Q: What surface of the target, a beta-galactosidase C-terminal domain-containing protein from Streptomyces, does this nanobody cover?
Target sequence: MVRRVLARHDLIGPYADHPAVETATRVAPDGTRLLFLLNHAPEPARLTAHATATDLLTGKRSERSEPLTLDPLGVAVLRLR
Starting nanobody: QVQLVESGGGLVQAGGSLRLSCAASRRISNLYAMAWFRQAPGKEREFVAKIRWSDGSTTYGDSVKGRFTISRDKGKNTVYLQMDSLKPEDTAVYYCAASIIGIRANDPPFYIYWGQGTQVTVSS

Predicted starting complex, target first:
Amino acid sequence: MVRRVLARHDLIGPYADHPAVETATRVAPDGTRLLFLLNHAPEPARLTAHATATDLLTGKRSERSEPLTLDPLGVAVLRLR
Amino acid sequence: QVQLVESGGGLVQAGGSLRLSCAASRRISNLYAMAWFRQAPGKEREFVAKIRWSDGSTTYGDSVKGRFTISRDKGKNTVYLQMDSLKPEDTAVYYCAASIIGIRANDPPFYIYWGQGTQVTVSS
């Protein structure tokens, strides 16, 4: 019960289980949530967006269930709200 | 995982100098800047200085401008903070941080990696 609830909440982030992708979450003082994604692999990392987000490096907006691909050794910084 | 390790903190008399170092455990991919923040008891964490990794350009907080100098050694994955003309008001825990993005680079949440901090105490 407790373990299922924690996993259902995605407390480790929507991308935490990807073997080559490092993640970190930060919250700014104004309540903005930031998700850092770092692809350590020399090939693309294909992920699925779990929420609406704006990539602060590119300006691109993504919606829930959209494919999200990180370039080889690439990074993304997503604003989630 | 990247680890940042600060060193060089300690006790120093007012008017004295200290040099802090912060070494990354390995080269950081996509590193934009390394920075120093500080936090005194009962106060909010304060931006001290940053250095853009690509070109070495520097930015300082108003309270330390002219007294502190940030520098880097890219080959050692290390950033330094030379602190001169120290005042009791400089007493704080000093934190090293690294960012992979140049947006809001004086704000702590925009730094992905953090060290554990090193204590600097400036006595009268």
């Amino acid at each position: 019960m407790v373990r299922r609830v924690l996993a259902r909440h995605d407390l480790i982030g929507p991308y935490a289980d990807h073997p080559a992708v490092e993640t970190a979450t930060r919250v700014a003082p104004d309540g903005t949530r930031l998700l850092f994604l770092l692809n350590h692999a020399p090939e693309p990392a294909r992920l699925t967006a779990h929420a609406t987000a704006t990539d602060l490096l590119t300006g691109k907006r993504s919606e829930r269930s959209e494919p999200l691909t990180l370039d080889p050794l690439g990074v993304a910084v997503l604003r989630l709200r | 995982q990247v680890q940042l390790v600060e060193s060089g903190g300690g006790l120093v008399q007012a008017g004295g100098s200290l040099r802090l170092s912060c070494a990354a455990s390995r080269r950081i991919s996509n590193l934009y800047a390394m920075a120093w923040f500080r936090q005194a008891p009962g106060k909010e964490r304060e931006f001290v200085a940053k250095i853009r990794w690509s070109d070495g350009s520097t930015t300082y907080g108003d309270s330390v401008k002219g007294r502190f100098t940030i520098s880097r050694d890219k080959g050692k994955n290390t950033v330094y903070l030379q602190m001169d003309s120290l005042k009791p008001e400089d007493t704080a825990v000093y934190y090293c941080a690294a960012s992979i993005i140049g947006i809001r680079a004086n704000d702590p949440p925009f730094y992905i990696y953090w060290g554990q901090g090193t204590q600097v105490t400036v006595s009268s």

A: It covers a largely hydrophobic face of strands and adjoining loops, including target L34, F36, L38, L56, L57, V75 and V77, with acidic E22 and D30 alongside. Numbering runs sequentially along each chain, not by an antibody scheme. Structures and outcomes alike come from a prediction model, with nothing measured in a lab. Each mutant is compared with the baseline, the best design so far.

Q: Does Y113V in the nanobody's CDR3 undermine the baseline's predicted binding?

A: Yes, it undermines it. The tyrosine lies against target E22 and hydrogen bonds to it. Valine is shorter and has no hydroxyl, which may be why the model cannot place this mutant reliably.

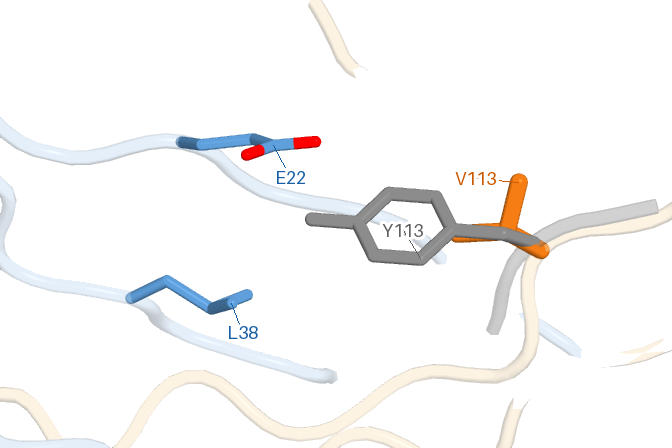
Y113V laid onto the baseline pose near target E22 and L38, with the old side chain gray, the new one orange and target residues blue. Dashes in these pictures mark polar contacts in a single prediction; the text follows the consensus of the predictions, so the two can differ.

Q: Is binding predicted to be tighter or looser after P109W in CDR3?

A: Neither, really. Proline touches target V27 and A28, while tryptophan shifts to A28 and P29. The large ring seems to trade one small nonpolar patch for another, and the baseline keeps proline.

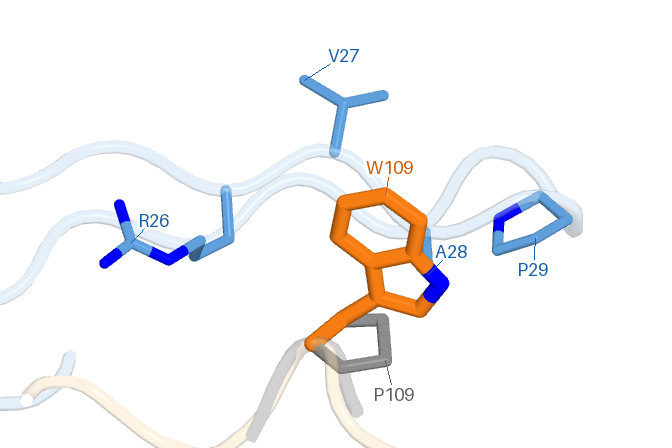
P109W beside target V27, A28 and P29.

Q: How would you classify the predicted effect of I101V, in CDR3, on affinity?

A: Neutral, so it is not kept. Valine retains target L57 and V77 but no longer reaches L56. Elsewhere, binder I100 loses target F36 and V77, while binder N30 gains a hydrogen bond to the backbone of target L73. These changes may roughly cancel.

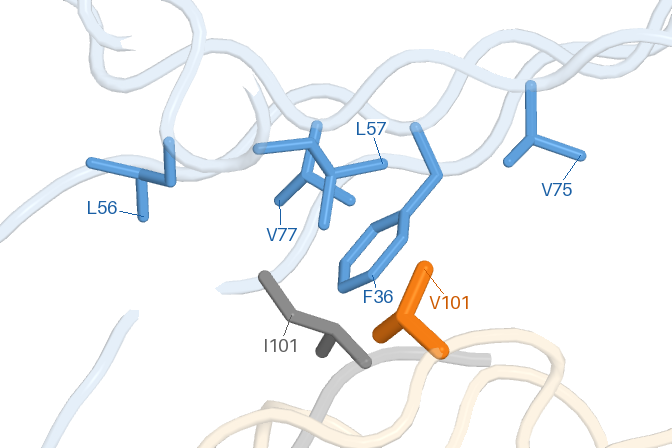
I101V among target L56, L57 and V77.

Q: Is predicted binding impaired by F110A in CDR3?

A: Yes, severely. Phenylalanine rests on target L34, and with alanine no dependable complex emerges. A methyl group presumably leaves bare the hydrophobic surface that the ring covers.

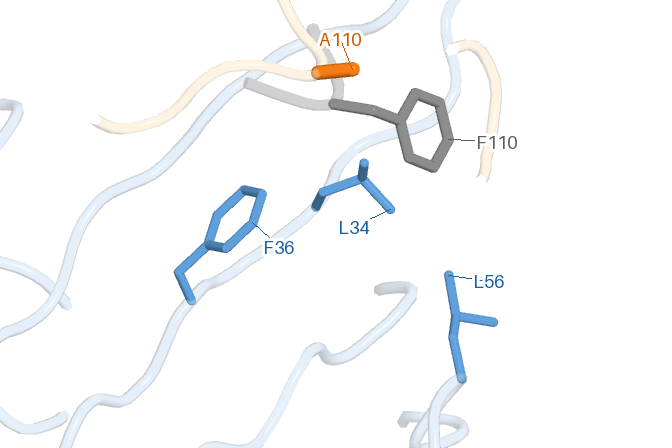
F110A near target L34, F36 and L56.

Q: If the baseline acquires Y113H, which way does predicted binding move?

A: Downward, most likely, and the binding mode becomes uncertain. Histidine is aromatic and can donate a hydrogen bond, but it may be too short to reach target E22 as the tyrosine hydroxyl does.

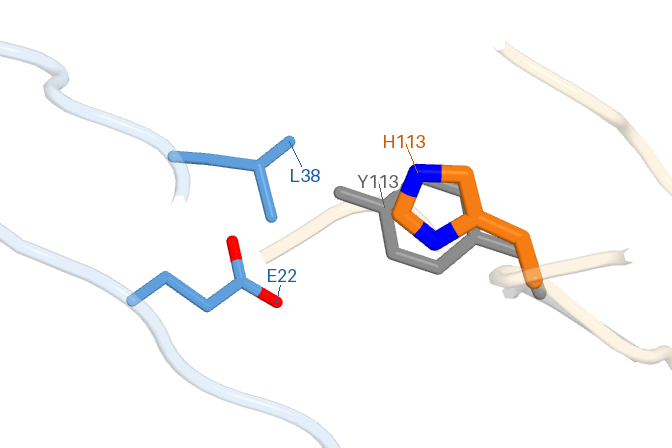
Y113H near target E22 and L38.

Q: Does I103P in CDR3 undermine the modelled interface?

A: Yes, it weakens it. Isoleucine makes a hydrophobic contact with target L56, whereas the proline mutant has no trustworthy placement. Proline offers less reach and restricts the backbone, so either lost packing or an altered loop could be responsible.

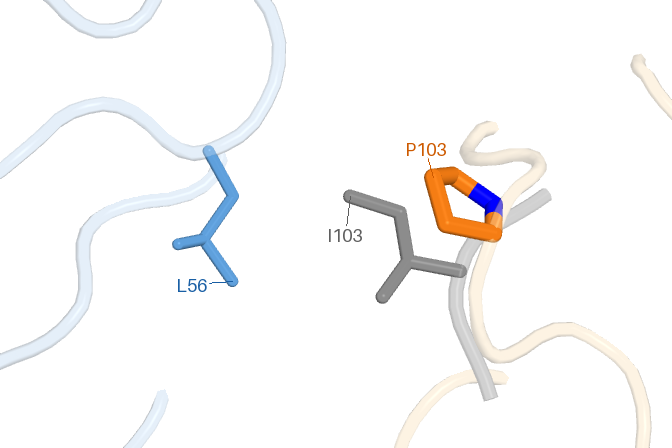
I103P next to target L56.

Q: Should we expect tighter or looser binding after I100G in CDR3?

A: Looser, by prediction. Isoleucine sits amid target F36, L38, V75 and V77. Glycine removes that side chain and makes the loop more flexible, which plausibly explains why the model no longer settles on a pose.

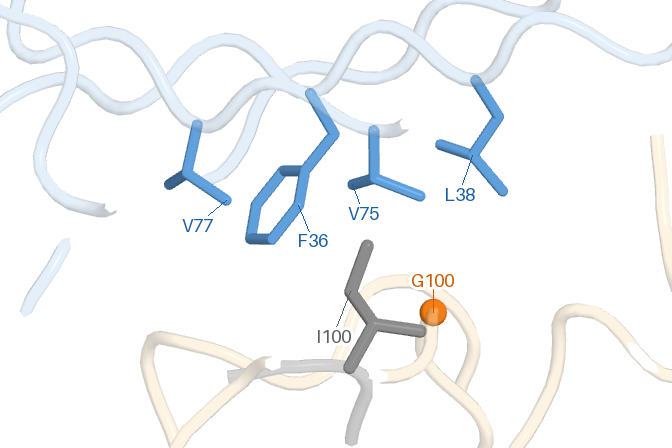
I100G amid target F36, L38, V75 and V77.

Q: Is I112R in CDR3 predicted to be enhancing, neutral or detrimental?

A: Strongly detrimental. Isoleucine contacts target A24, F36 and L38, and its backbone hydrogen bonds to target R26. Arginine brings a long, charged side chain to this nonpolar spot, probably a poor fit, and no convincing arrangement is found.

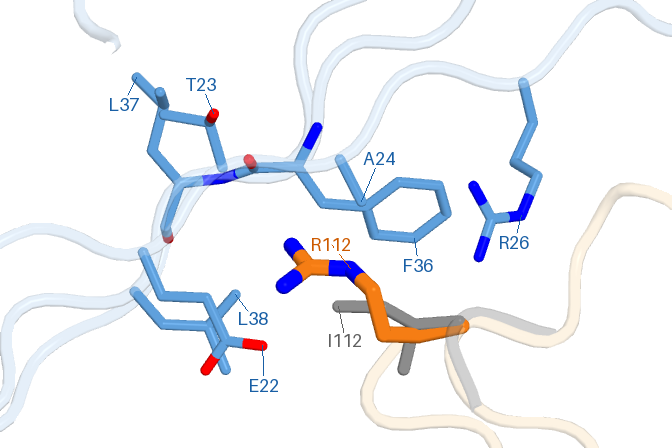
I112R laid onto the baseline pose near target A24, R26, F36 and L38.

Q: Does N30F in CDR1 impair binding in the model?

A: No, it's preserved. Asparagine touches target V75, and phenylalanine adds L38 and H40. The wider contact brings no clear predicted benefit, for reasons the contacts don't reveal, so asparagine stays.

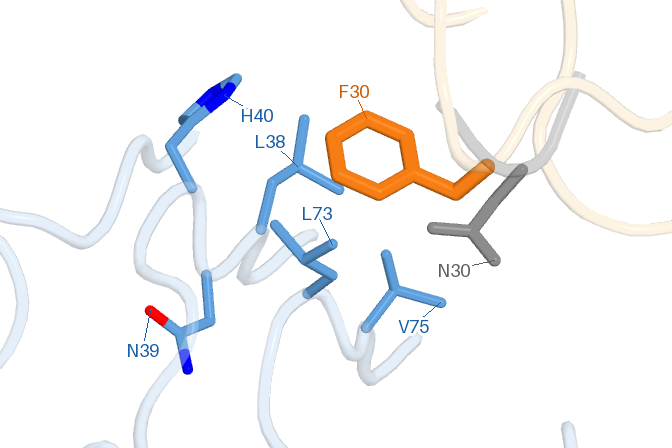
N30F beside target L38, H40 and V75.

Q: Suppose the baseline takes on F110H. Where does predicted binding go?

A: Sharply downward, with the nanobody's position left in doubt. Histidine keeps a ring, but a smaller, more polar one that is probably a poor partner for target L34. Aromatic character alone does not seem sufficient.

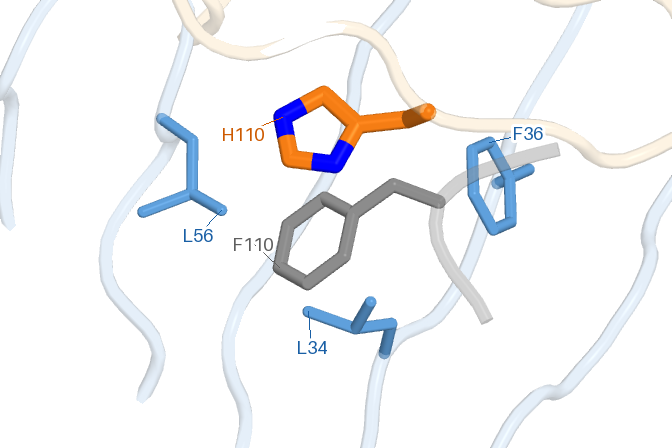
F110H laid onto the baseline pose near target L34, F36 and L56.

Q: Does R26G, in the nanobody's CDR1, undermine predicted binding?

A: Yes, it does. This arginine only grazes target H40, yet the glycine mutant cannot be positioned with confidence. So faint a contact doesn't explain the loss, though a change in CDR1's shape or flexibility might.

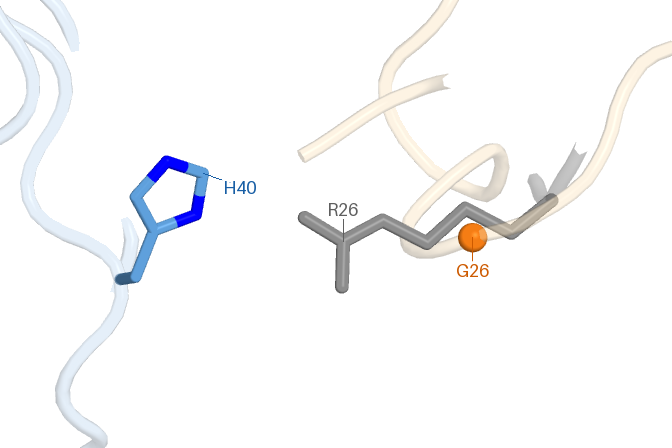
Binder R26G near target H40.

Q: Tighter or looser in the model after R104Q in CDR3?

A: Looser, and the pose becomes unreliable. Arginine forms a salt bridge with target D30. Glutamine can hydrogen bond but is uncharged, so the result suggests that the charge pairing matters.

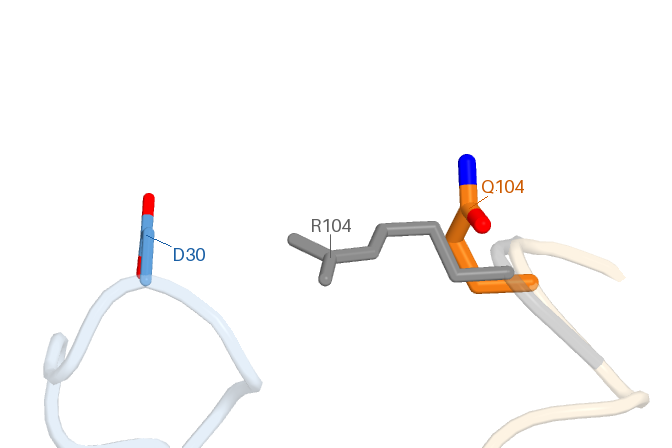
R104Q near target D30.

Q: How does F110V rate for predicted affinity?

A: Highly detrimental, with no well-defined complex. Valine is hydrophobic but probably too short to cover target L34 as phenylalanine does. Together with alanine and histidine, it suggests that this position needs both size and nonpolar character.

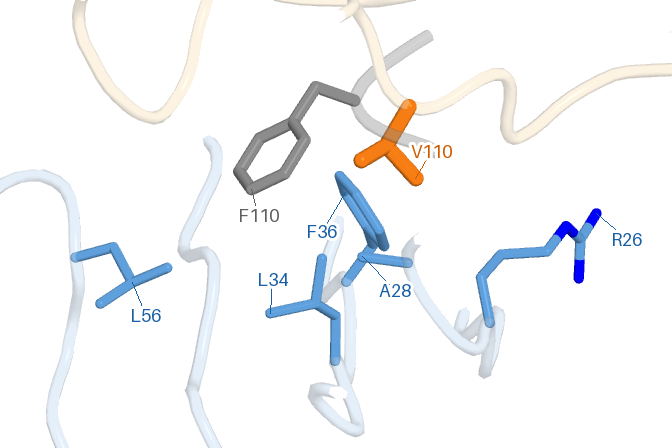
F110V near target L34, F36 and L56.

Q: Is predicted binding impaired by I112V?

A: Not at all; it's enhanced, and this mutant becomes the baseline. Valine keeps the backbone hydrogen bond to target R26 and the contact with F36, but gives up A24 and L38. Binder Y113 now leans on target L38. A smaller nonpolar residue may let the loop seat more comfortably, which also fits the loss with bulky arginine.

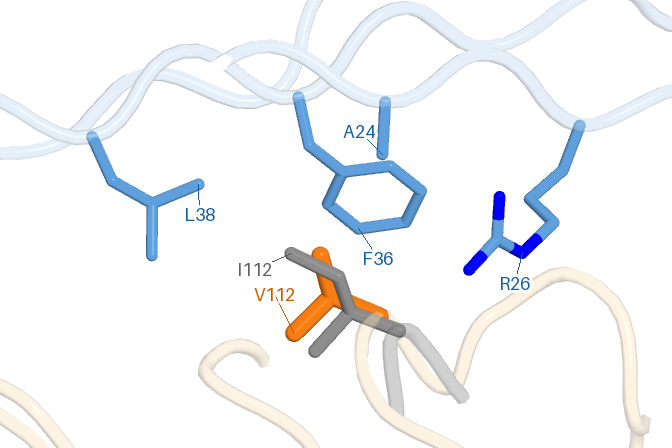
I112V beside target A24, R26, F36 and L38.

Q: If this baseline acquires S29I in CDR1, which way does predicted binding move?

A: Upward, most likely, and by a large margin. Serine merely brushes target L73, while isoleucine nestles against L38 and V75. It appears to extend the hydrophobic cluster that binder I100 forms with those residues. The baseline now carries S29I/I112V.

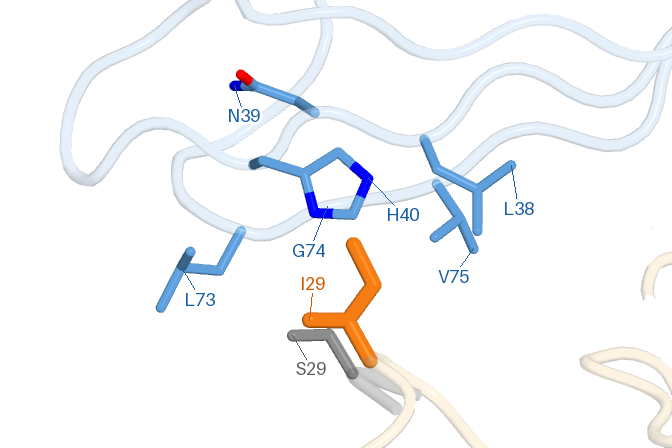
S29I near target L38, L73 and V75.

Q: Does I100M undermine what the baseline does well in the model?

A: Yes, badly. Of isoleucine's partners, target F36, L38, V75 and V77, methionine retains only V75. Taken with the glycine mutant, this suggests that the site needs compact, branched bulk that a flexible hydrophobic chain cannot supply.

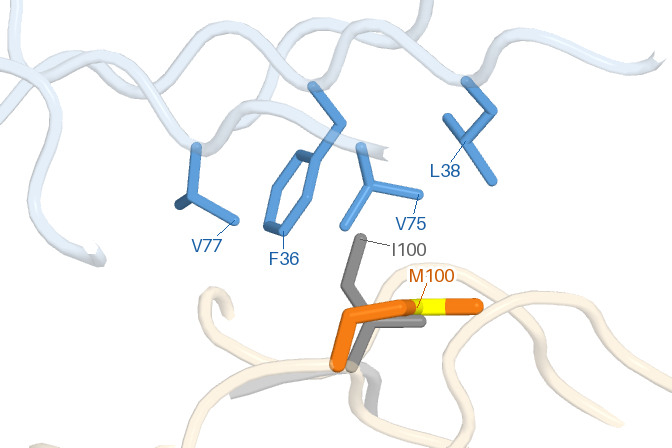
I100M amid target F36, L38, V75 and V77.

Q: Is the prediction tighter or looser after Y113L?

A: Much looser, and no credible pose remains. In this baseline, tyrosine hydrogen bonds to target E22 and lies against both E22 and L38. Leucine could suit L38 but cannot make the hydrogen bond. Like valine and histidine, it seems to lack tyrosine's combination of reach and polar tip.

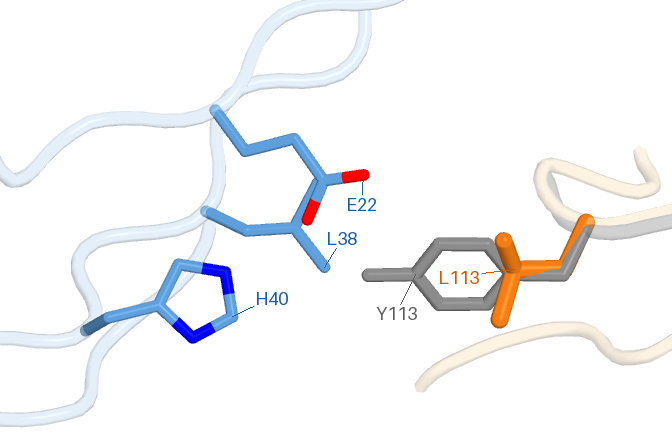
Y113L laid onto the baseline pose near target E22, L38 and H40.

Q: Which design is best overall?

A: The S29I/I112V nanobody. Its interface is modelled confidently, and its predicted binding is far better than the starting design's, though whether it really binds is unknown.
Final sequence: QVQLVESGGGLVQAGGSLRLSCAASRRIINLYAMAWFRQAPGKEREFVAKIRWSDGSTTYGDSVKGRFTISRDKGKNTVYLQMDSLKPEDTAVYYCAASIIGIRANDPPFYVYWGQGTQVTVSS

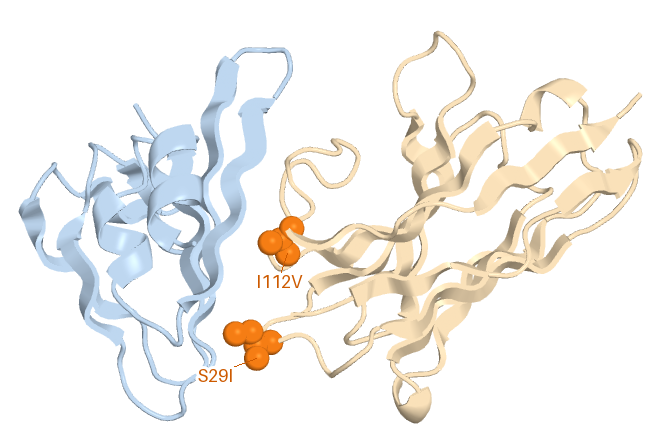
The final complex, with the target pale blue, the binder pale orange and the side chains changed by S29I/I112V as orange spheres.

Q: What does this target want from a binder?

A: The predictions favor well-fitted hydrophobic side chains on the strand face. Binder I100 suits target F36, L38, V75 and V77, and I29 adds packing on L38 and V75. Binder F110 supplies a large nonpolar ring for target L34, and I103 covers target L56. At binder position 112, small nonpolar valine is preferred, with its backbone bonded to target R26.

They also favor polar partners for the target's acids: binder Y113 for E22 and binder R104 for D30. Binder R26 is worth keeping, although its role is unclear. Binder positions 30, 101 and 109 each tolerate the substitution tried, without gain.

The predictions argue against a smaller or more polar residue at binder position 110, glycine or methionine at 100, proline at 103, arginine at 112, and giving up the charge at 104 or the tyrosine at 113.